# Mutating a nanobody against a Streptomyces polyketide cyclase

Target, a polyketide cyclase from an unclassified Streptomyces: MTSTTGEAVVAVSRRIKAPTVDIFRILADPGQHPDFDGSGMLRGGISGVLVSGVGDVFVMRMHYEHYGDYEMNNHVVEYEPDRRIGWEPRPGRGHPDATASGAAWGHRWIFDLLSDGSGATVVTEIFGGSRMPEDKRAQVDSVCAWWQKQMASTLKRLAELCGAR

Starting nanobody (VHH): QVQLQESGGGLVQAGGSLRLSCTASGRSISTYDMGWFRQAPGKEREFVATVSRSGGSTDYADSVKGRFTISRDNAKNTVYLQMNSLKPEDTAVYYCAALKGRFRFFGPPEVYWGQGTQVTVSS

Modelled complex:
């Protein structure tokens, strides 16, 4: 588990006993994101539509107790088949910040996949906060250990999902 | 916004115990993960303990496992840190934190801090 102080870049890794292609297929399918996300807030993406490249936007249906139901518009910013995928979330319909969403919050979610040569993959989940305003970056750094634990829970669920298939 | 006020700090000899309290106002804590962090002079603020909003999951820094216990009472809008077997290296200002859930789920984390309470452990 690693972080870069002052830049709000937080990473966690897990070795998953599945090939990169299987893991990437899950990550590129927004309909499967609720099955491995650790938050309990995801309600689903558009079923059957896979992410196919940089510039795609996938809408994730969300629930948060204070907001009710809302959407996140996730702009794909990295896409290397079977190796790396990443997106920049922006507030969407029903989110209290949606009218301010002309500017992104600045953070990105990135998954990096590295085959270990044995049929398993080292998956690194990255919260990329370096483009966020300084005060928001400082907040991430101040709670890094808590944030890493939440991120590690996602990787654990991803590993479980791969094992059930 | 949620506002947090810590109490229960003080001077204690090594091997002693203290119980910190953090009372929230302005918002219920039932919708936040809650945590304790600490900062010793000249050092960065470090994680001590968290408890999930439901109370079903806790986590601790390795340096305090087995000695500290975090708990929450949502009806009293209060979170606690029971600190036993205190050591001089536990000396720090202890901060209560409310961890806003939206940043855990495709948003960045957002944290609301208390004012801090001093804990001094003498040898």
């Amino acid at each position: 588990m690693t972080s870069t102080t002052g830049e709000a870049v937080v990473a966690v890794s897990r070795r998953i006993k599945a090939p990169t292609v299987d893991i990437f297929r899950i990550l590129a399918d927004p309909g499967q994101h609720p099955d491995f996300d650790g938050s309990g807030m995801l309600r689903g993406g558009i079923s059957g539509v896979l992410v196919s490249g940089v510039g795609d936007v996938f809408v994730m249906r969300m629930h948060y107790e204070h907001y009710g139901d809302y959407e996140m518009n996730n702009h794909v910013v990295e896409y290397e088949p079977d190796r790396r995928i990443g997106w920049e979330p922006r507030p969407g319909r029903g989110h209290p910040d949606a009218t301010a969403s002309g500017a992104a919050w600045g953070h990105r979610w990135i998954f990096d996949l590295l085959s270990d040569g044995s049929g398993a993959t080292v998956v690194t989940e990255i919260f990329g906060g370096s483009r966020m305003p300084e005060d928001k970056r400082a907040q991430v750094d101040s709670v890094c250990a808590w944030w890493q634990k939440q991120m590690a829970s996602t990787l654990k669920r991803l590993a479980e999902l791969c094992g059930a298939r | 916004q949620v506002q947090l006020q810590e109490s229960g700090g003080g001077l204690v000899q090594a091997g002693g115990s203290l119980r910190l309290s953090c009372t929230a106002s302005g918002r219920s804590i039932s919708t936040y993960d809650m945590g304790w962090f600490r900062q010793a002079p000249g050092k960065e603020r470090e994680f001590v303990a968290t408890v999930s909003r439901s109370g079903g999951s806790t986590d601790y820094a390795d340096s305090v496992k087995g000695r500290f216990t975090i708990s929450r009472d949502n009806a009293k809008n209060t979170v606690y840190l029971q600190m036993n077997s205190l050591k001089p290296e536990d000396t720090a200002v202890y901060y209560c934190a409310a961890l806003k859930g939206r940043f855990r789920f495709f948003g960045p984390p957002e944290v609301y801090w208390g004012q801090g309470t001093q804990v001094t452990v003498s040898s």

The site is rich in aromatic residues and methionines. The nanobody's CDR3 loop meets a hydrophobic region that includes target Leu42, Met62, Phe127 and Trp147. CDR1 lies beside target Glu65 and His66, while CDR2 and the framework cover a helical stretch bearing target Val143, Trp146 and Lys149. Numbering is sequential along each chain and follows no antibody scheme.

All structures and effects on binding come from a computer model, and none is measured. Each trial mutates the best design so far, called the incumbent, and is compared with it.

## Trial 1: G101D

Gly101 in CDR3, which has no consistent target contact, becomes aspartate. Computed binding is essentially unchanged, and glycine stays. Asp101 rests against target Trp146, Trp147 and Gln150, where the cost of partly burying a charge may cancel the added contact.

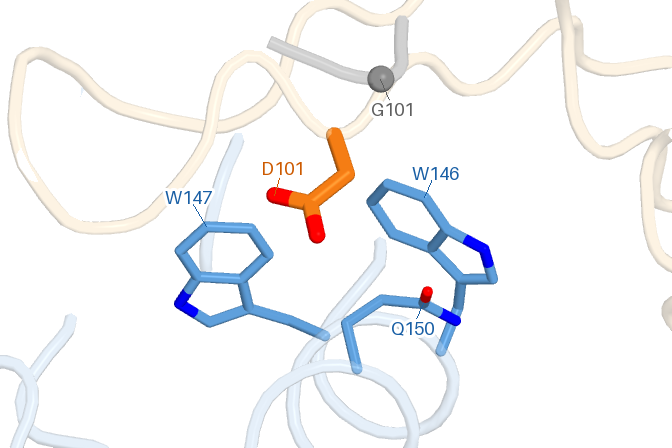
G101D by target Trp146, Trp147 and Gln150, with the old binder overlaid on the new pose (old side chain gray, new orange, target residues blue). Each close-up shows one of several predicted models, with close polar atoms joined by dashes; the text goes by what most predictions agree on, which may be fewer bonds.

## Trial 2: G107Y

Tyrosine replaces CDR3 Gly107, which only grazes target Trp105, His107 and Trp147. Computed binding goes down, and the mutation is dropped. The tyrosine cannot be placed reliably, so contacts offer no explanation, though the loop may need glycine's small size or flexibility.

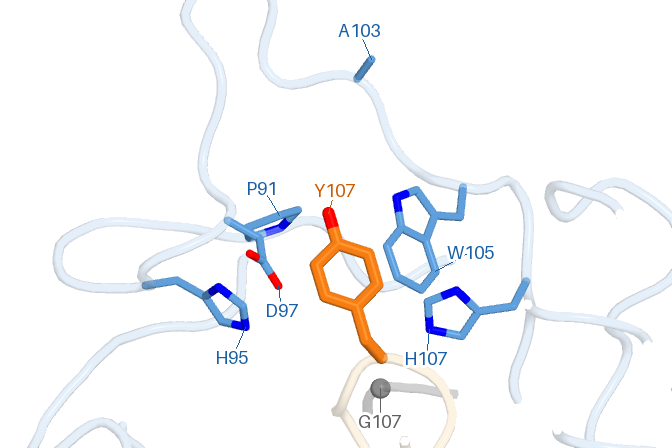
G107Y, shown with target residues including His95, Trp105 and His107.

## Trial 3: T31D and F106Y

In CDR1, Thr31 touches target Glu65 and hydrogen-bonds to His66; it becomes aspartate. In CDR3, Phe106 sits among target Leu42, Met62, Met72 and Pro89; it becomes tyrosine. The pair is predicted to boost binding and gives a new incumbent.

Tyr106 hydrogen-bonds to target His33 and trades Pro89 for Phe58, Met60 and Asn74. Asp31 lies near the like charge of target Glu65. The tyrosine seems the likelier source of the gain, since its hydroxyl finds a partner in a largely nonpolar pocket, but neither mutation is tested alone.

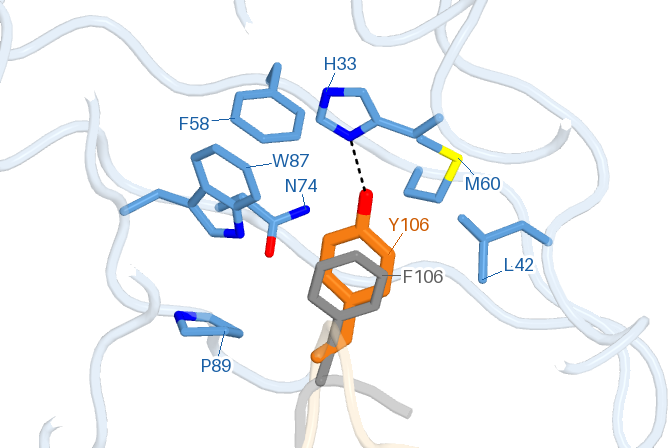
F106Y among target residues including His33, Leu42, Phe58, Met60 and Asn74.

## Trial 4: F105Y and V111S

Two CDR3 residues become more polar. Phe105, changed to tyrosine, contacts target Phe36, Asp37 and Phe111, with a backbone hydrogen bond to Trp109. Val111, changed to serine, rests on target Val143. Together they lower computed binding, and neither is kept.

Tyr105 lies against target Met41 and Tyr64 instead, while Ser111 only brushes target Gln139 and Val143. Lost hydrophobic packing at either position could be responsible.

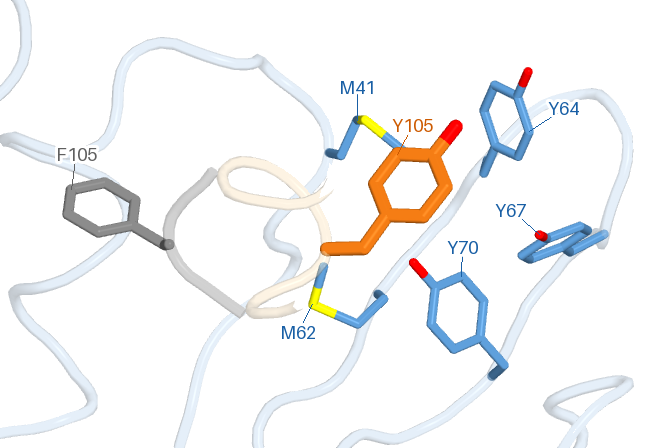
F105Y near target Met41, Met62 and Tyr64, with the old binder overlaid on the new pose.

## Trial 5: G101M

CDR3 Gly101, now in faint contact with target Trp146 and Trp147, becomes methionine. This is predicted to diminish binding, so the incumbent stands. Met101 reaches target Trp146, but the binder's Arg104 loses contact with target Trp109. A long side chain here may disturb the rest of the loop.

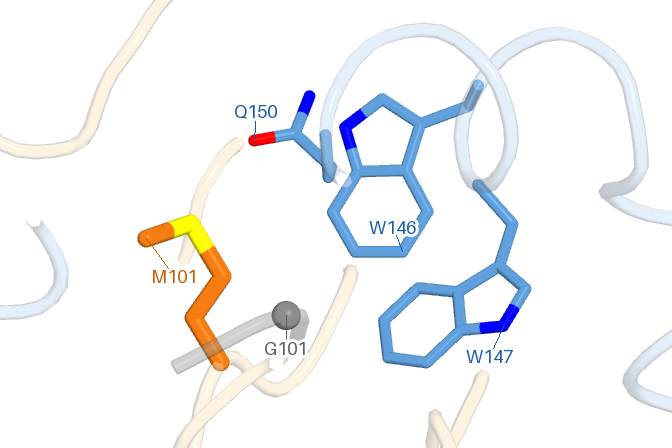
G101M beside target Trp146, Trp147 and Gln150.

## Trial 6: P109V

Valine replaces Pro109, a CDR3 residue nestled against target Phe127, Val140 and Trp147. Computed binding falls sharply, and proline stays. The model gives no dependable placement for the valine. Plausibly, proline's ring both fits the aromatic surface and holds the loop in shape.

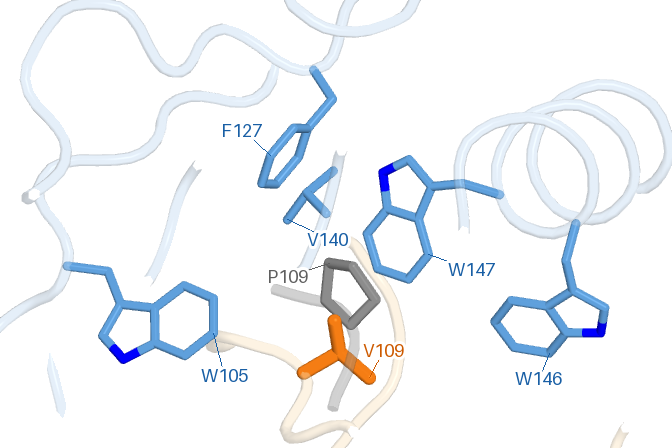
P109V with target Trp105, Phe127, Val140, Trp146 and Trp147.

## Trial 7: R27E

Arg27 in CDR1 leans on target His66 and hydrogen-bonds to it. Reversing its charge with glutamate leaves computed binding about level, and arginine is retained. Glu27 hardly reaches the histidine, which suggests that this contact contributes little.

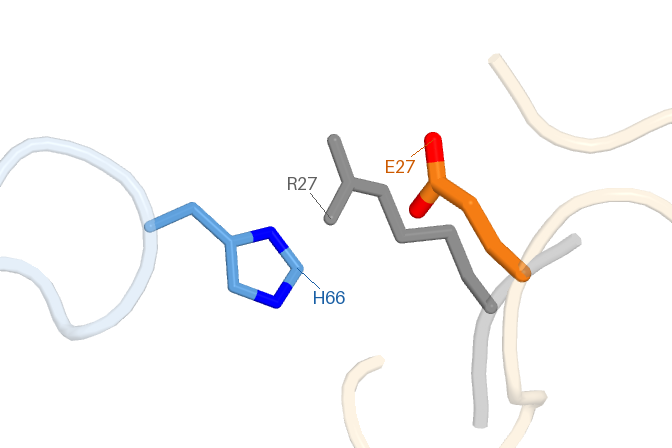
R27E next to target His66.

## Trial 8: K100D

CDR3 Lys100, which lies against target Tyr64 and hydrogen-bonds to it, becomes aspartate. Computed binding goes up, and K100D joins the incumbent.

Asp100 also bonds to target Tyr64. Nearby, the binder's Arg102 gains contact with target Ser39 and a salt bridge to Glu65, and the backbone of binder Phe105 bonds to target Trp87. An acid in this positively charged stretch may ease repulsion and help position Arg102.

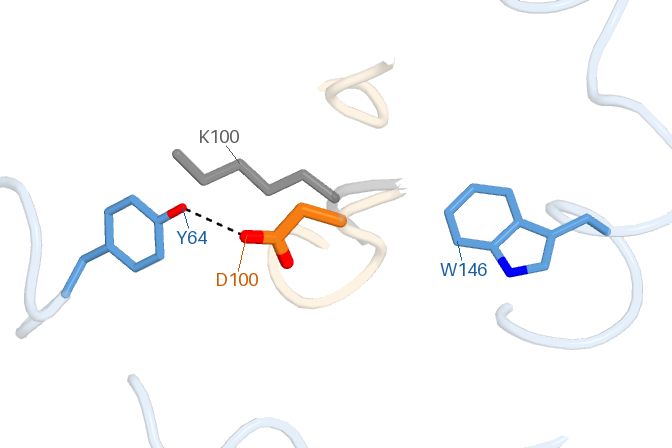
K100D with target Tyr64 and Trp146.

## Trial 9: G101S and R102K

In CDR3, serine replaces Gly101, which skims target Trp146 and Trp147. Lysine replaces Arg102, which touches target Ser39, Met41 and Tyr64 and pairs with Glu65. The combination is predicted to diminish binding and is discarded.

Ser101 meets target Trp146 and Gln150. Lys102 keeps target Met41 and Tyr64 but loses Ser39 and the salt bridge. Charge alone may not substitute for arginine's broad guanidinium group, although the serine could share the blame.

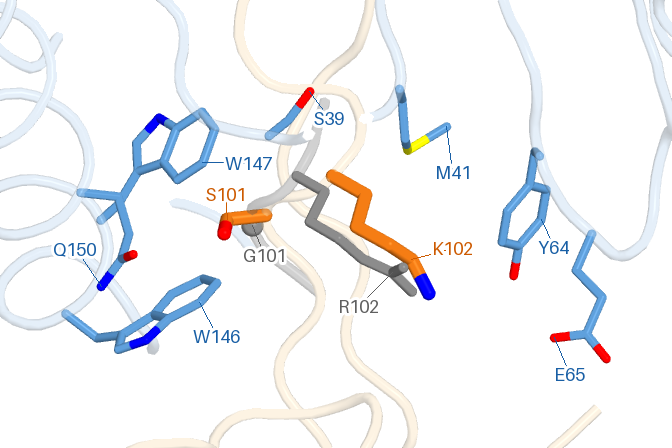
R102K and G101S with target residues including Ser39, Tyr64, Glu65, Trp146 and Gln150.

## Trial 10: R102Y

Arg102, with the same contacts at target Ser39, Met41, Tyr64 and Glu65, now becomes tyrosine. A steep drop in computed binding follows, and arginine stays. The nanobody shifts on the target, leaving Tyr102 against target Ser39 and Gln150. A rigid, neutral ring cannot form the salt bridge and probably fits the arginine's space poorly.

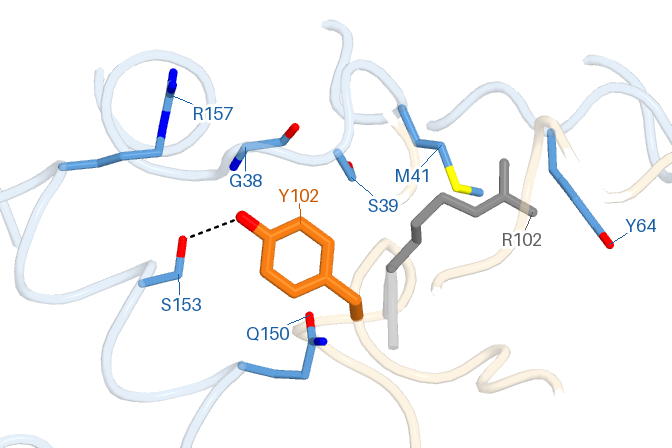
R102Y with target residues including Ser39, Met41, Tyr64 and Gln150.

## Trial 11: L99I and Y106P

CDR3 Leu99, against target Val143 and Trp146, becomes isoleucine. Tyr106, bonded to target His33 and surrounded by Leu42, Met60, Met62, Met72 and Asn74, becomes proline. Computed binding goes far down, and both are rejected.

Ile99 retains only target Trp146, and Pro106 only target Met62 and Met72. Emptying much of the tyrosine's pocket is probably costly, but this trial cannot separate the mutations.

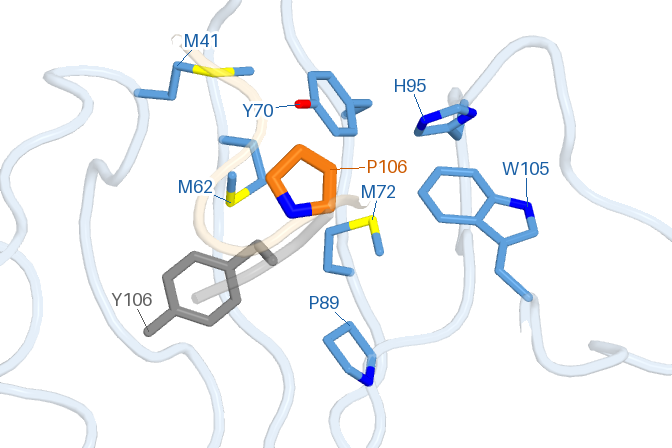
Y106P with target residues including Met62, Tyr70, Met72 and Pro89.

## Trial 12: D100S

Serine replaces CDR3 Asp100, the hydrogen-bond partner of target Tyr64. The swap is predicted to diminish binding, so aspartate remains. Ser100 loses that bond and just grazes target Trp146, while the salt bridge from binder Arg102 to target Glu65 disappears. This suggests that aspartate contributes more than the removal of lysine's charge.

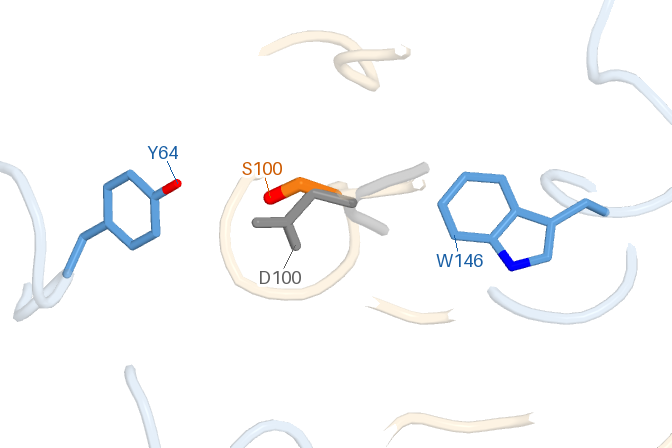
D100S with target Tyr64 and Trp146.

## Trial 13: P109V

This mutation returns in the incumbent carrying Asp100, where Pro109 contacts target Phe127, Val140, Trp146 and Trp147. Computed binding again drops heavily, and proline is kept. Val109 holds all those partners except Phe127, and the binder's Asp100 and Arg102 lose their bonds to target Tyr64 and Glu65. Such losses elsewhere fit a role for proline in shaping CDR3.

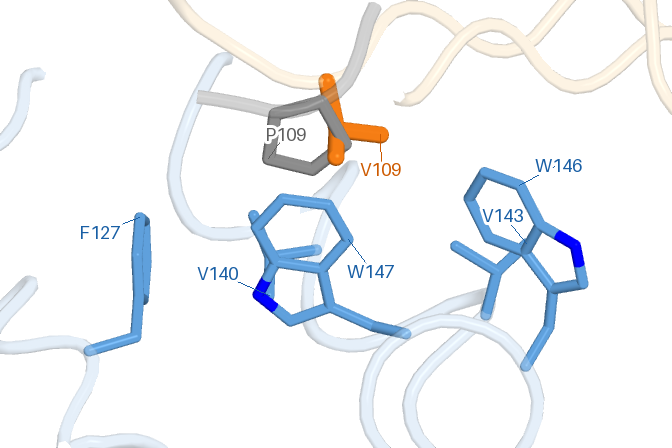
P109V among target Phe127, Val140, Val143, Trp146 and Trp147.

## Trial 14: R102V

Valine takes the place of Arg102, which lies along target Ser39, Met41 and Tyr64 and pairs with Glu65. Computed binding declines, leaving the incumbent in place. Val102 touches only target Met41 and Tyr64. As with lysine and tyrosine, the salt bridge is absent, a likely common cause.

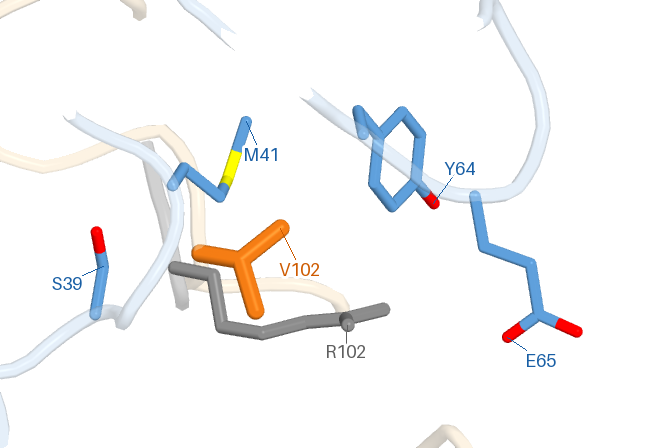
R102V with target Ser39, Met41, Tyr64 and Glu65.

## Trial 15: T50N

Thr50 in CDR2, which rests on target Trp146, becomes asparagine. The mutation is predicted to diminish binding greatly and is not kept. Asn50 still touches the tryptophan, but the binder's Asp33 loses its hydrogen bond to it, and the CDR3 bonds to target Tyr64 and Glu65 also go. The larger, more polar amide may upset the fit around the indole ring.

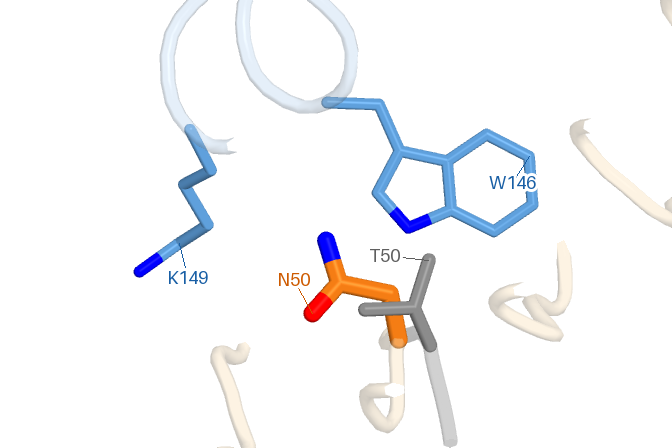
T50N beside target Trp146 and Lys149.

## Trial 16: F105L

Leucine replaces CDR3 Phe105, which contacts target Phe36, Asp37, Trp87, Phe111 and Thr154. Computed binding rises, and this variant becomes the incumbent.

Leu105 keeps the backbone hydrogen bond to target Trp87 and sits among Phe36, Trp87, Trp109 and Phe111. A smaller, fully nonpolar side chain may fit this aromatic pocket more comfortably, consistent with the bulkier tyrosine lying outside it in trial 4.

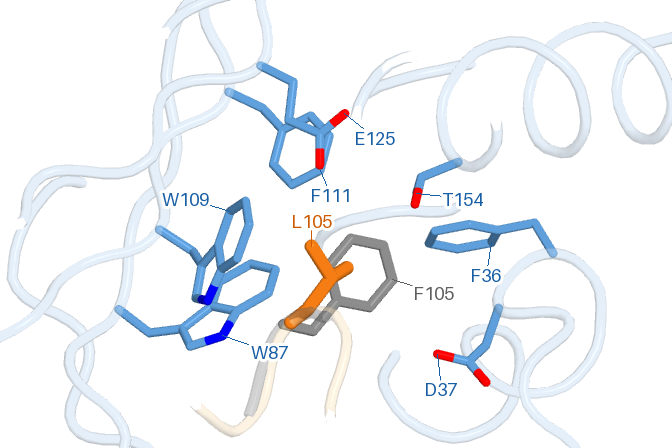
F105L among target residues including Phe36, Trp87, Trp109 and Phe111.

## Trial 17: L99I

CDR3 Leu99, in contact with target Trp146, becomes isoleucine, this time alone. Computed binding plunges, so leucine stays. Ile99 still meets the tryptophan, and the loss of contact between binder Pro109 and target Phe127 hardly explains so large an effect. Branching next to the backbone may strain the base of the loop. The drop in trial 11 therefore cannot be assigned to Y106P alone.

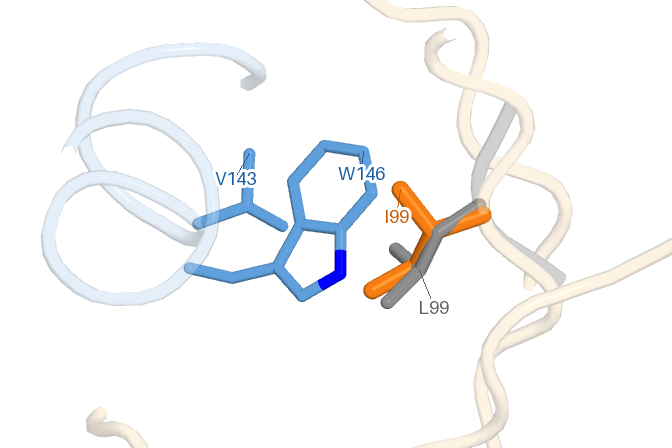
L99I with target Val143 and Trp146.

## Trial 18: Y32F

Tyr32 in CDR1, lightly touching target Tyr64 and His66, becomes phenylalanine. Computed binding holds about steady, and the incumbent is unchanged. Phe32 makes no lasting target contact, so the hydroxyl appears to matter little.

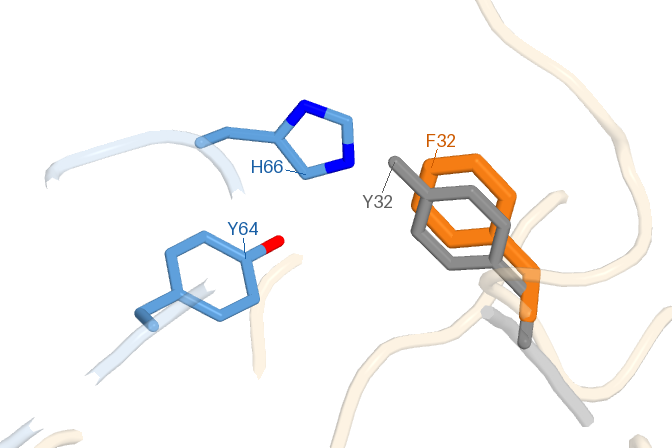
Y32F with target Tyr64 and His66.

## The final design

The best design carries T31D, K100D, F105L and F106Y. Its computed binding is far above that of the start, and its interface is predicted with confidence.

Final sequence: QVQLQESGGGLVQAGGSLRLSCTASGRSISDYDMGWFRQAPGKEREFVATVSRSGGSTDYADSVKGRFTISRDNAKNTVYLQMNSLKPEDTAVYYCAALDGRFRLYGPPEVYWGQGTQVTVSS

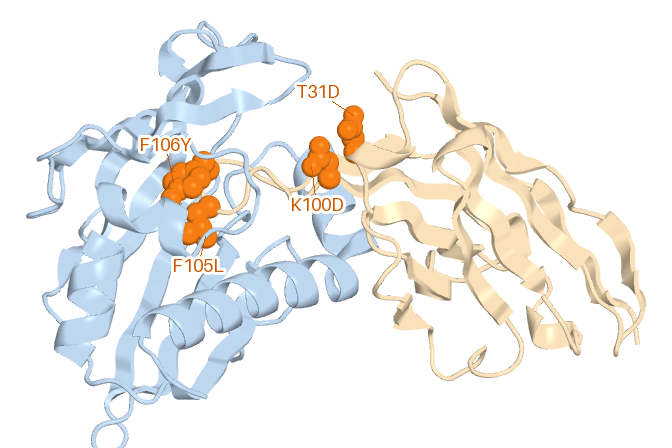
The final complex, with the target pale blue, the binder pale orange and the side chains that differ from the start as orange spheres.

## What this target wants from a binder

The predictions favor a CDR3 that fits closely into the target's hydrophobic pockets. Binder position 105 prefers leucine to phenylalanine among target Phe36, Trp87, Trp109 and Phe111. Tyrosine at 106, favored together with Asp31, fills a methionine-rich pocket and bonds to target His33. Position 109 favors proline against target Phe127 and Trp147. On the polar side, the preferred arrangement is binder Asp100 bonded to target Tyr64 and binder Arg102 paired with target Glu65.

Around target Trp146, the predictions favor keeping binder Thr50 and Leu99, where even modest substitutions cost much computed binding. They also argue against replacing binder Arg102 or Pro109, putting bulky residues at Gly101 or Gly107, and making positions 105 and 111 more polar together. Binder positions 27 and 32 tolerate the mutations tried, with no predicted gain.